# Shaping a minibinder against a 4VR domain protein

Our target is a 4-vinyl reductase (4VR) domain-containing protein from Myxococcota: MPSVKGSSFASRILWVRLNHGEEGVERLARAVGPGLRDVIVDGAVMSRWYPFDQFIELNVAIDRVFGRGDLALVKTLGRHGADANLTTIYRLFYRVGTVKWILERASRLWGLHYDSGRLIVRRFPGNEAELEIKDFATPHRVHCDAVHGWAERSLELSGGRDIAVDAIECRAAGDARCRFRARWR

We start from this 64-residue minibinder: MSKEELKKILSNPDFRKQARADIEAMKKSPDYEEMKKDSREFINNPDTAEKKGLFEDFFRDIMD

The predicted pose of the binder on its target:
């Protein structure tokens, strides 16, 4: 079972608090199983690893309670996570570095959030890149959508303009690989 | 980002205060060693060589 860093849980709970208040956080806690409920009530420990299944449950529950139940909110949560998880130092790295610098460190950035798998980047001429999730044991649509939003926002934070990130293949949809195509100006 | 813009950001008192707070929080976790490694790689990036001195001075001041 892959694990997810507690900061990814904290960012989703923060999104609920910012958009729906403490009452919203209480509603979320009632909508999930007791294990995840304790994490929401007690607060996620930022540097602790939590089960991947709980991360999926969290994102699904947020979409169910505050979204349309069609998982469309999951990408928004992924975008928020890219913003909310940056410390001042890493935010500086993004702003002064380039899209090139960020892409060259994709596997390191991936490891801040997941304890397994790799994010492989191939760059192409003309400000284009392909991102692939490799060696991840538990493909899931919710995870694909979270990574999609995270990649999109990370590129925006690194100064890329007119960011376009397309999901090309997803193992959760029956494809052989999980791949995204990114373009920017 | 120009060198002048970077100097303004790195000298901002609120930015420096927040950076110190983040470092103090990170010292309590294994993430601090990784952040130090990333900082060294960032400072030594040849694509930003003209900014190296500003980064060195900044990190010296906030990391003790």
């Amino acid at each position: 079972m892959p694990s997810v860093k507690g900061s990814s849980f904290a960012s989703r709970i923060l999104w609920v608090r910012l958009n729906h208040g403490e009452e919203g956080v209480e509603r979320l806690a009632r909508a999930v199983g007791p294990g995840l409920r304790d994490v929401i009530v007690d607060g996620a420990v930022m540097s602790r690893w939590y089960p991947f299944d709980q991360f999926i449950e969290l994102n699904v529950a947020i979409d169910r309670v505050f979204g349309r139940g069609d998982l469309a909110l999951v990408k928004t949560l992924g975008r928020h996570g890219a913003d909310a998880n940056l410390t001042t130092i890493y935010r500086l790295f993004y702003r002064v570095g380039t899209v090139k610098w960020i892409l060259e460190r994709a596997s390191r950035l991936w490891g801040l959030h997941y304890d397994s798998g790799r994010l492989i980047v191939r760059r192409f001429p003309g400000n284009e890149a392909e991102l692939e999730i490799k060696d991840f044991a538990t493909p899931h649509r919710v995870h694909c959508d979270a990574v999609h939003g995270w990649a999109e926002r990370s590129l925006e934070l690194s100064g890329g303009r007119d960011i376009a990130v397309d999901a090309i293949e997803c193992r959760a949809a029956g494809d052989a690989r999980c791949r995204f195509r990114a373009r920017w100006r | 980002m120009s060198k002048e813009e970077l100097k303004k950001i790195l000298s901002n008192p609120d930015f420096r205060k927040q950076a110190r707070a983040d470092i103090e929080a990170m010292k309590k976790s294994p993430d601090y060693e990784e952040m130090k490694k990333d900082s060294r790689e960032f400072i030594n990036n040849p694509d930003t060589a003209e900014k190296k001195g500003l980064f060195e001075d900044f990190f010296r001041d906030i990391m003790d």

The site is mostly helical. The target offers a hydrophobic patch of Ile89, Tyr90, Leu92, Phe93, Val96 and Trp101, along with polar Thr87 and Thr88 and positively charged Lys5, Lys100, Arg105 and Arg108. None of these binders has been made or assayed, so every structure and outcome is a prediction. We compare each candidate with the best design so far, the incumbent.

## 1. Leu6Phe

We begin in the binder's first helix, where Leu6 grazes target Leu92 and Val96. With phenylalanine, predicted binding is weaker. The ring rests against both residues, but binder Met1 loses target Val96 and binder Phe59 loses target Phe93, so the added bulk may unsettle other packing.

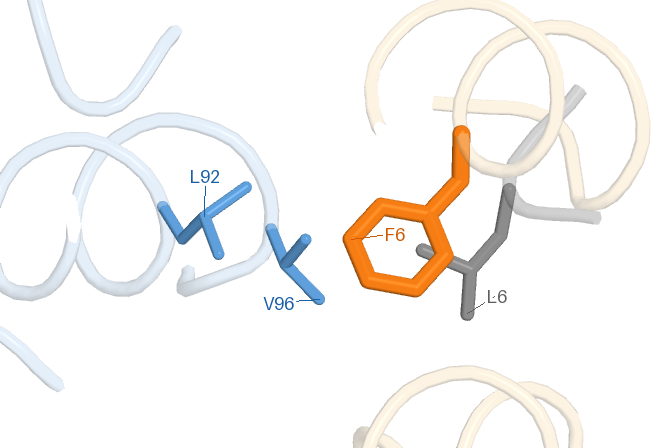
Leu6Phe beside target Leu92 and Val96, with the old side chain gray, the new one orange and target residues blue. Dashes in these pictures mark polar contacts in a single prediction; the text follows the consensus of the predictions, so the two can differ.

## 2. Ala19Ile/Lys51Gln

Ala19, in helix 2, sits against target Thr88, while Lys51, in helix 4, brushes target Val96. This candidate is a poorer predicted binder and cannot be placed reliably. Isoleucine may crowd the threonine, though either change could be responsible.

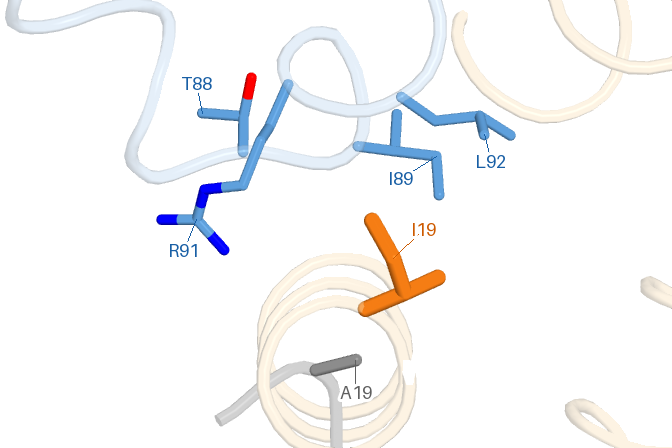
Ala19Ile with target Thr88, Ile89, Arg91 and Leu92.

## 3. Asp31Gln/Ser39Val

In helix 3, Asp31 forms a salt bridge with target Lys5, and Ser39 skims target Ile89 and Phe93. Predicted affinity is about the same, so the incumbent stays. Valine now meets Phe93, while glutamine hardly reaches Lys5. Perhaps the new packing offsets the lost charge pair.

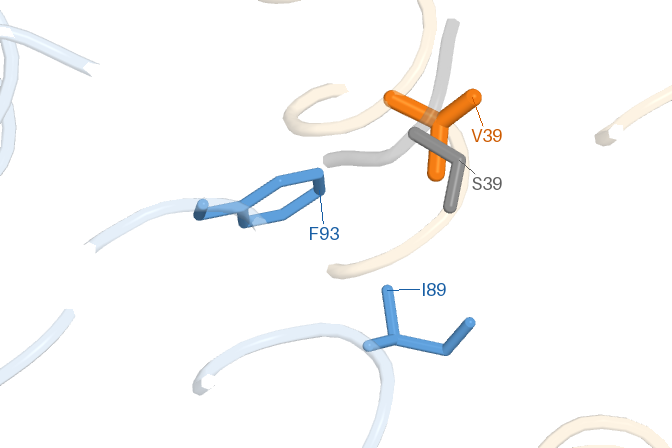
Ser39Val beside target Ile89 and Phe93.

## 4. Phe15His

Back in helix 2, Phe15 lies against target Thr88 and Leu92. Histidine is expected to reduce affinity, and the binding geometry becomes uncertain. A smaller, more polar ring probably covers the leucine less well.

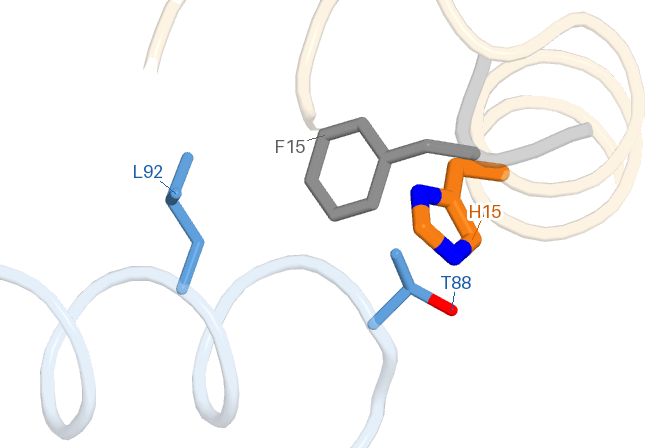
Phe15His with target Thr88 and Leu92.

## 5. Met1Ile/Phe15Gln

Now the same phenylalanine changes together with the binder's terminal Met1, which contacts target Arg95 and Val96. By the model, this candidate is less likely to bind. It gives no dependable contacts, and we cannot separate the changes, but the result fits a preference for nonpolar bulk at position 15.

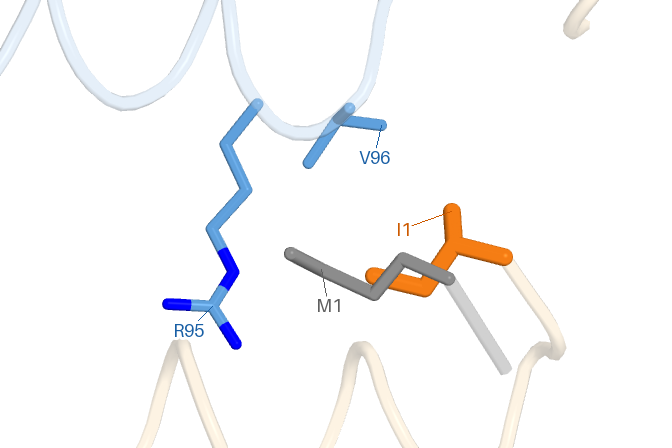
Met1Ile beside target Arg95 and Val96.

## 6. Glu34Arg/Phe42Arg

Along helix 3, Glu34 pairs with target Arg108, and Phe42 nestles among target Phe93, Val96 and Trp101. Predicted binding is far weaker, with no trustworthy arrangement of the complex. Both arginines are plausible culprits: one would face a like charge, and the other would bring charge into a hydrophobic patch.

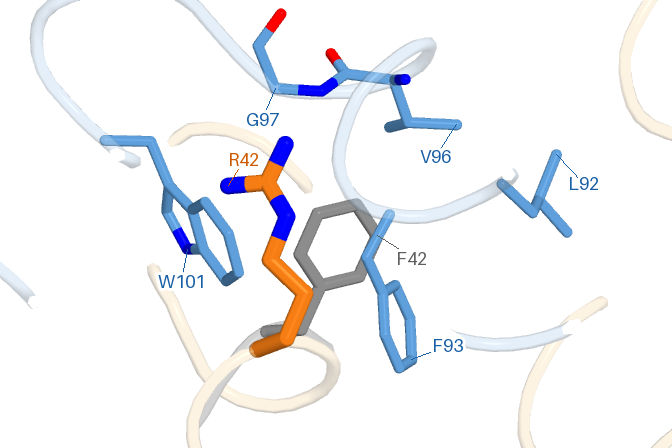
Phe42Arg with target residues including Phe93, Val96 and Trp101.

## 7. Ser29Gln/Phe55Ile

Ser29, in a binder loop, just reaches target Ser47, and Phe55, in helix 4, leans on target Val96. The pair is expected to reduce affinity. Isoleucine may lack the ring's reach, but an unresolved pose and a second change leave that open.

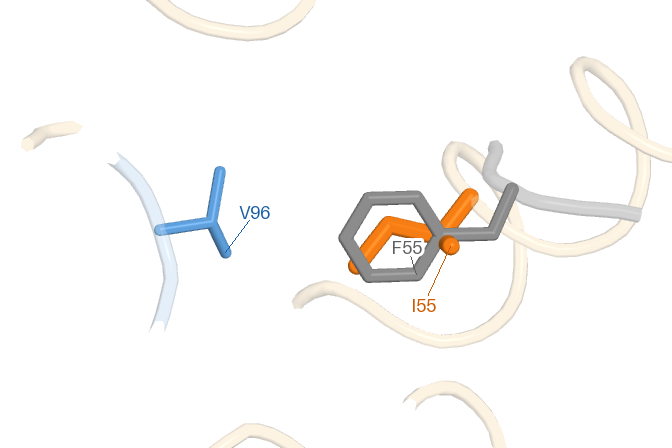
Phe55Ile beside target Val96.

## 8. Ser39Arg/Phe59Leu

Both binder positions face target Ile89 and Phe93, Ser39 only lightly and Phe59, from helix 4, more closely. We get a poorer predicted binder, with its placement in doubt. Charge beside these nonpolar residues could explain it, as could losing the aromatic ring.

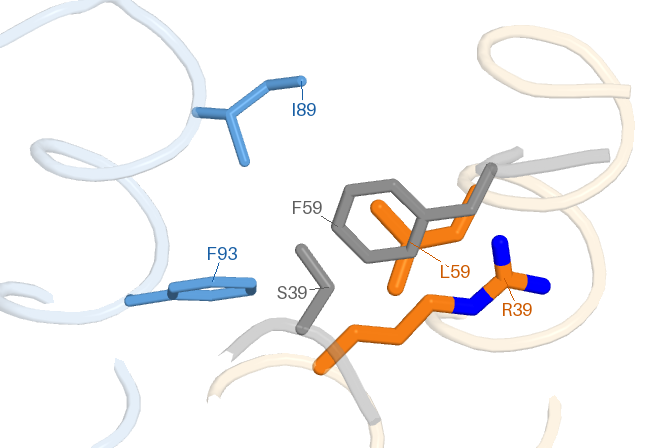
Ser39Arg/Phe59Leu with target Ile89 and Phe93.

## 9. Met26Val/Phe42Tyr

Met26, in helix 2, makes glancing contact with target Thr87, while Phe42 engages target Phe93, Val96 and Trp101. By the model, this candidate is much less likely to bind, and no reliable pose emerges. Tyrosine's hydroxyl may be costly to bury, although valine, a poor helix former, could also contribute.

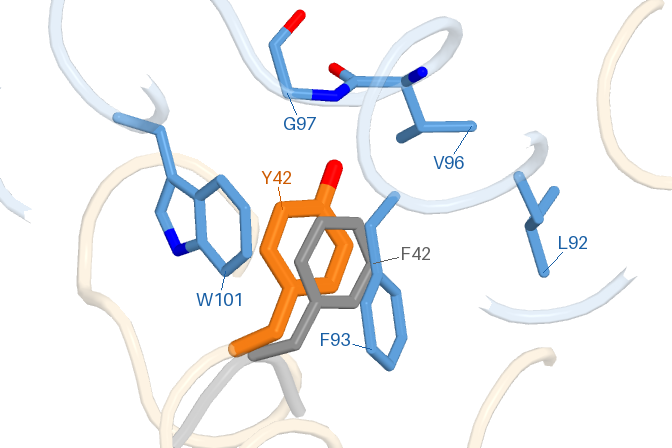
Phe42Tyr laid onto the incumbent's pose, near target Phe93, Val96 and Trp101.

## 10. Ser39Glu/Phe42His

These binder residues sit a helical turn apart, Ser39 at the fringe of target Phe93 and Phe42 against it. The changes are expected to reduce affinity sharply. We have no firm contacts to inspect, but a carboxylate and a polar ring would presumably shed water here for little return.

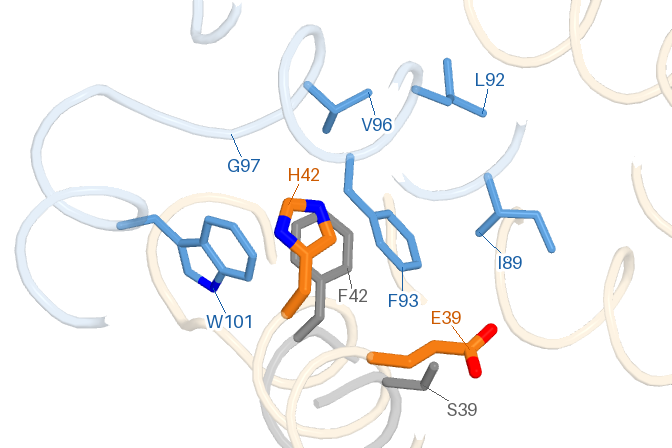
Ser39Glu/Phe42His near target Ile89, Phe93, Val96 and Trp101.

## 11. Thr48Phe

Thr48 sits in the binder loop between helices 3 and 4, scarcely reaching target Val96. With phenylalanine, predicted binding is far stronger, and this candidate replaces the starting design as incumbent. The ring spreads across target Val96, Gly97 and Trp101. Elsewhere, binder Ser39 gains target Phe93, while binder Leu10 and Ala19 lose their packing against target Leu92 and Thr88, respectively. The likely benefit is that the ring covers hydrophobic surface that threonine leaves open, and glycine, having no side chain, allows a close approach.

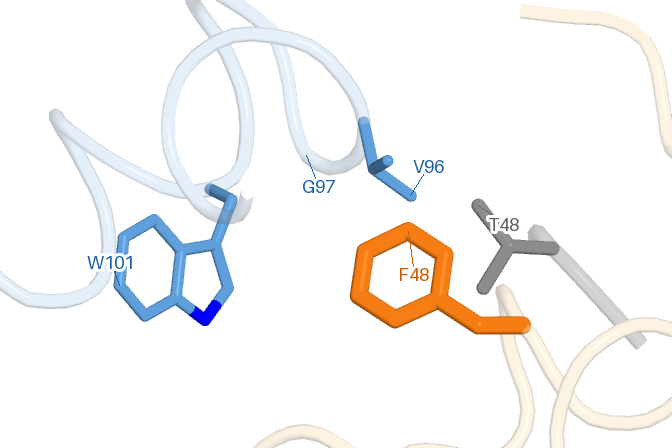
Thr48Phe with target Val96, Gly97 and Trp101.

## 12. Leu6Gly

With Phe48 carried forward, binder Leu6 rests against target Leu92. Glycine makes a much poorer predicted binder, without a settled pose. It removes the side chain and may loosen helix 1. Since phenylalanine also loses here, leucine's intermediate size seems to suit the position.

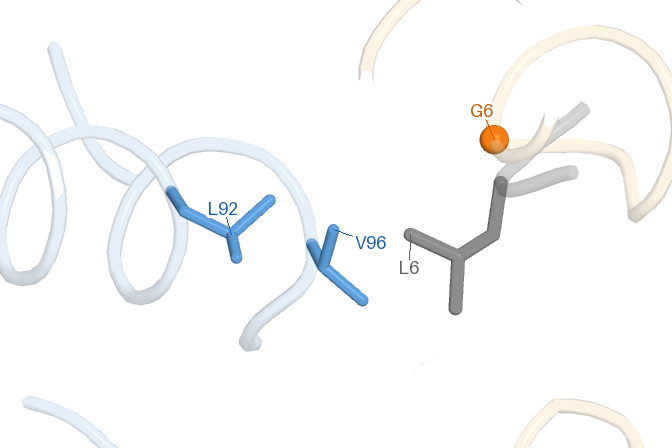
Leu6Gly beside target Leu92 and Val96.

## 13. Gln18Leu/Met35Ile

Gln18, in helix 2, grazes target Thr88, and Met35, in helix 3, lies against target Tyr90. Predicted binding is weaker. Leucine gains a closer contact with Thr88, but isoleucine keeps no consistent hold on the target. Binder Asp38 and Phe48 also lose packing against target Tyr90 and Trp101, respectively. Methionine's flexible reach may matter more than the gain at position 18.

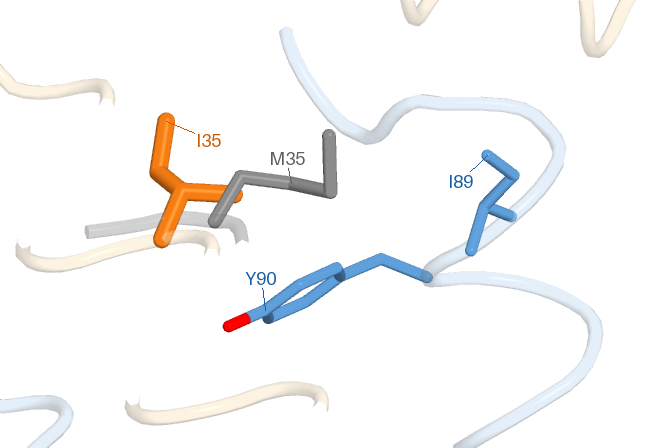
Met35Ile with target Ile89 and Tyr90.

## 14. Phe42Met

In this incumbent, Phe42 contacts target Phe93, Val96, Gly97 and Trp101. Methionine leaves predicted affinity essentially unchanged, and phenylalanine stays. The new side chain retains Phe93, Val96 and Trp101. Recall arginine, tyrosine and histidine here: the contrast suggests that nonpolar character matters more than aromaticity, though those candidates each carry another change and lack Phe48.

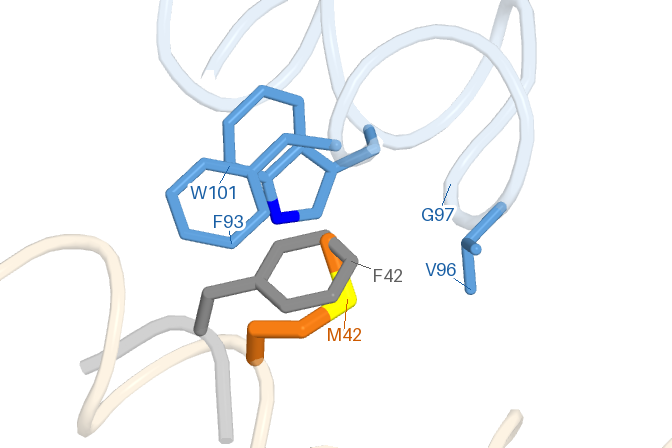
Phe42Met with target Phe93, Val96, Gly97 and Trp101.

## 15. Leu6Met/Asp22Pro

Binder Leu6 touches target Leu92. Asp22, in helix 2, sits against target Thr87 and hydrogen-bonds to both the backbone and side chain of target Thr88. By the model, this candidate is far less likely to bind, and its orientation is unclear. Proline cannot reproduce those bonds and tends to disrupt helices, making it the likelier cause, though methionine is not tested alone.

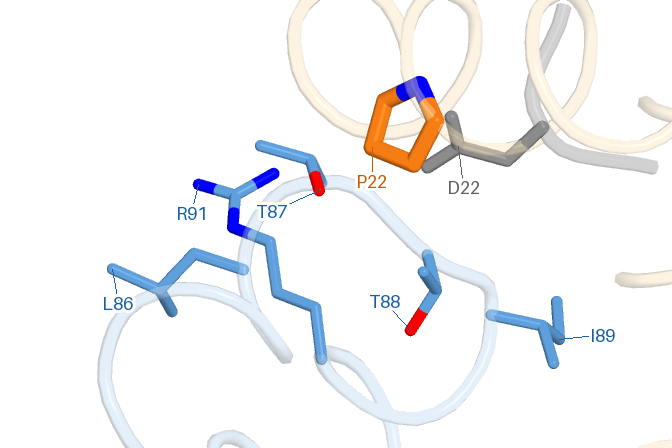
Asp22Pro with target residues including Thr87, Thr88 and Ile89.

## 16. Lys37Glu/Ile62Val

Neither Lys37, in helix 3, nor Ile62, in helix 4, maintains contact with the target. Together, the changes are expected to enhance affinity, and both are kept. The new residues also stay off the target. Binder Leu10 regains target Leu92 while some other contacts slip, which does not clearly explain the gain. Glutamate might complement the site's positive charge from a distance, but that is conjecture.

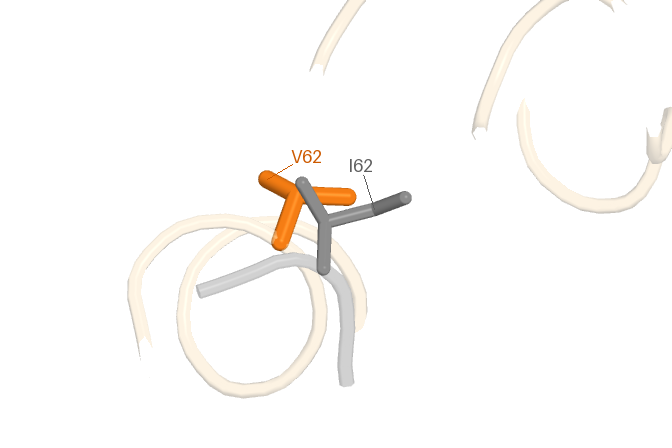
Ile62Val, with no target residue close enough to be drawn.

## The resulting design

The overall best carries Lys37Glu/Thr48Phe/Ile62Val and is a far better predicted binder than the starting design, with a confidently modelled interface.

Here is its sequence: MSKEELKKILSNPDFRKQARADIEAMKKSPDYEEMKEDSREFINNPDFAEKKGLFEDFFRDVMD

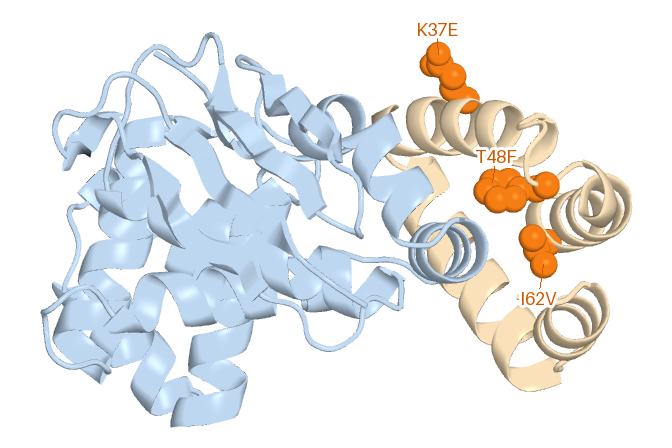
The whole final complex, with the target pale blue, the binder pale orange and side chains that differ from the start as orange spheres.

So what does this target want? The predictions favor broad nonpolar coverage of its helical patch. The clearest gain is phenylalanine at binder position 48, over target Val96, Gly97 and Trp101. Beside it, binder position 42 suits phenylalanine or methionine. The predictions also favor keeping binder Leu6 and Phe15 near target Leu92 and, less certainly because the evidence comes from paired changes, binder Met35, Phe55 and Phe59.

Around that core, the favored design is acidic. Binder Asp22 hydrogen-bonds to target Thr88, binder Glu34, Asp38 and Glu41 engage the target's Arg105 and Arg108 pair, and binder Asp47 meets target Lys100. The bridge from binder Asp31 to target Lys5 looks more negotiable.

Finally, the predictions favor keeping charged or polar replacements away from the hydrophobic patch, avoiding positive charge opposite target Arg108, and leaving glycine and proline out of the binder's helical contact positions.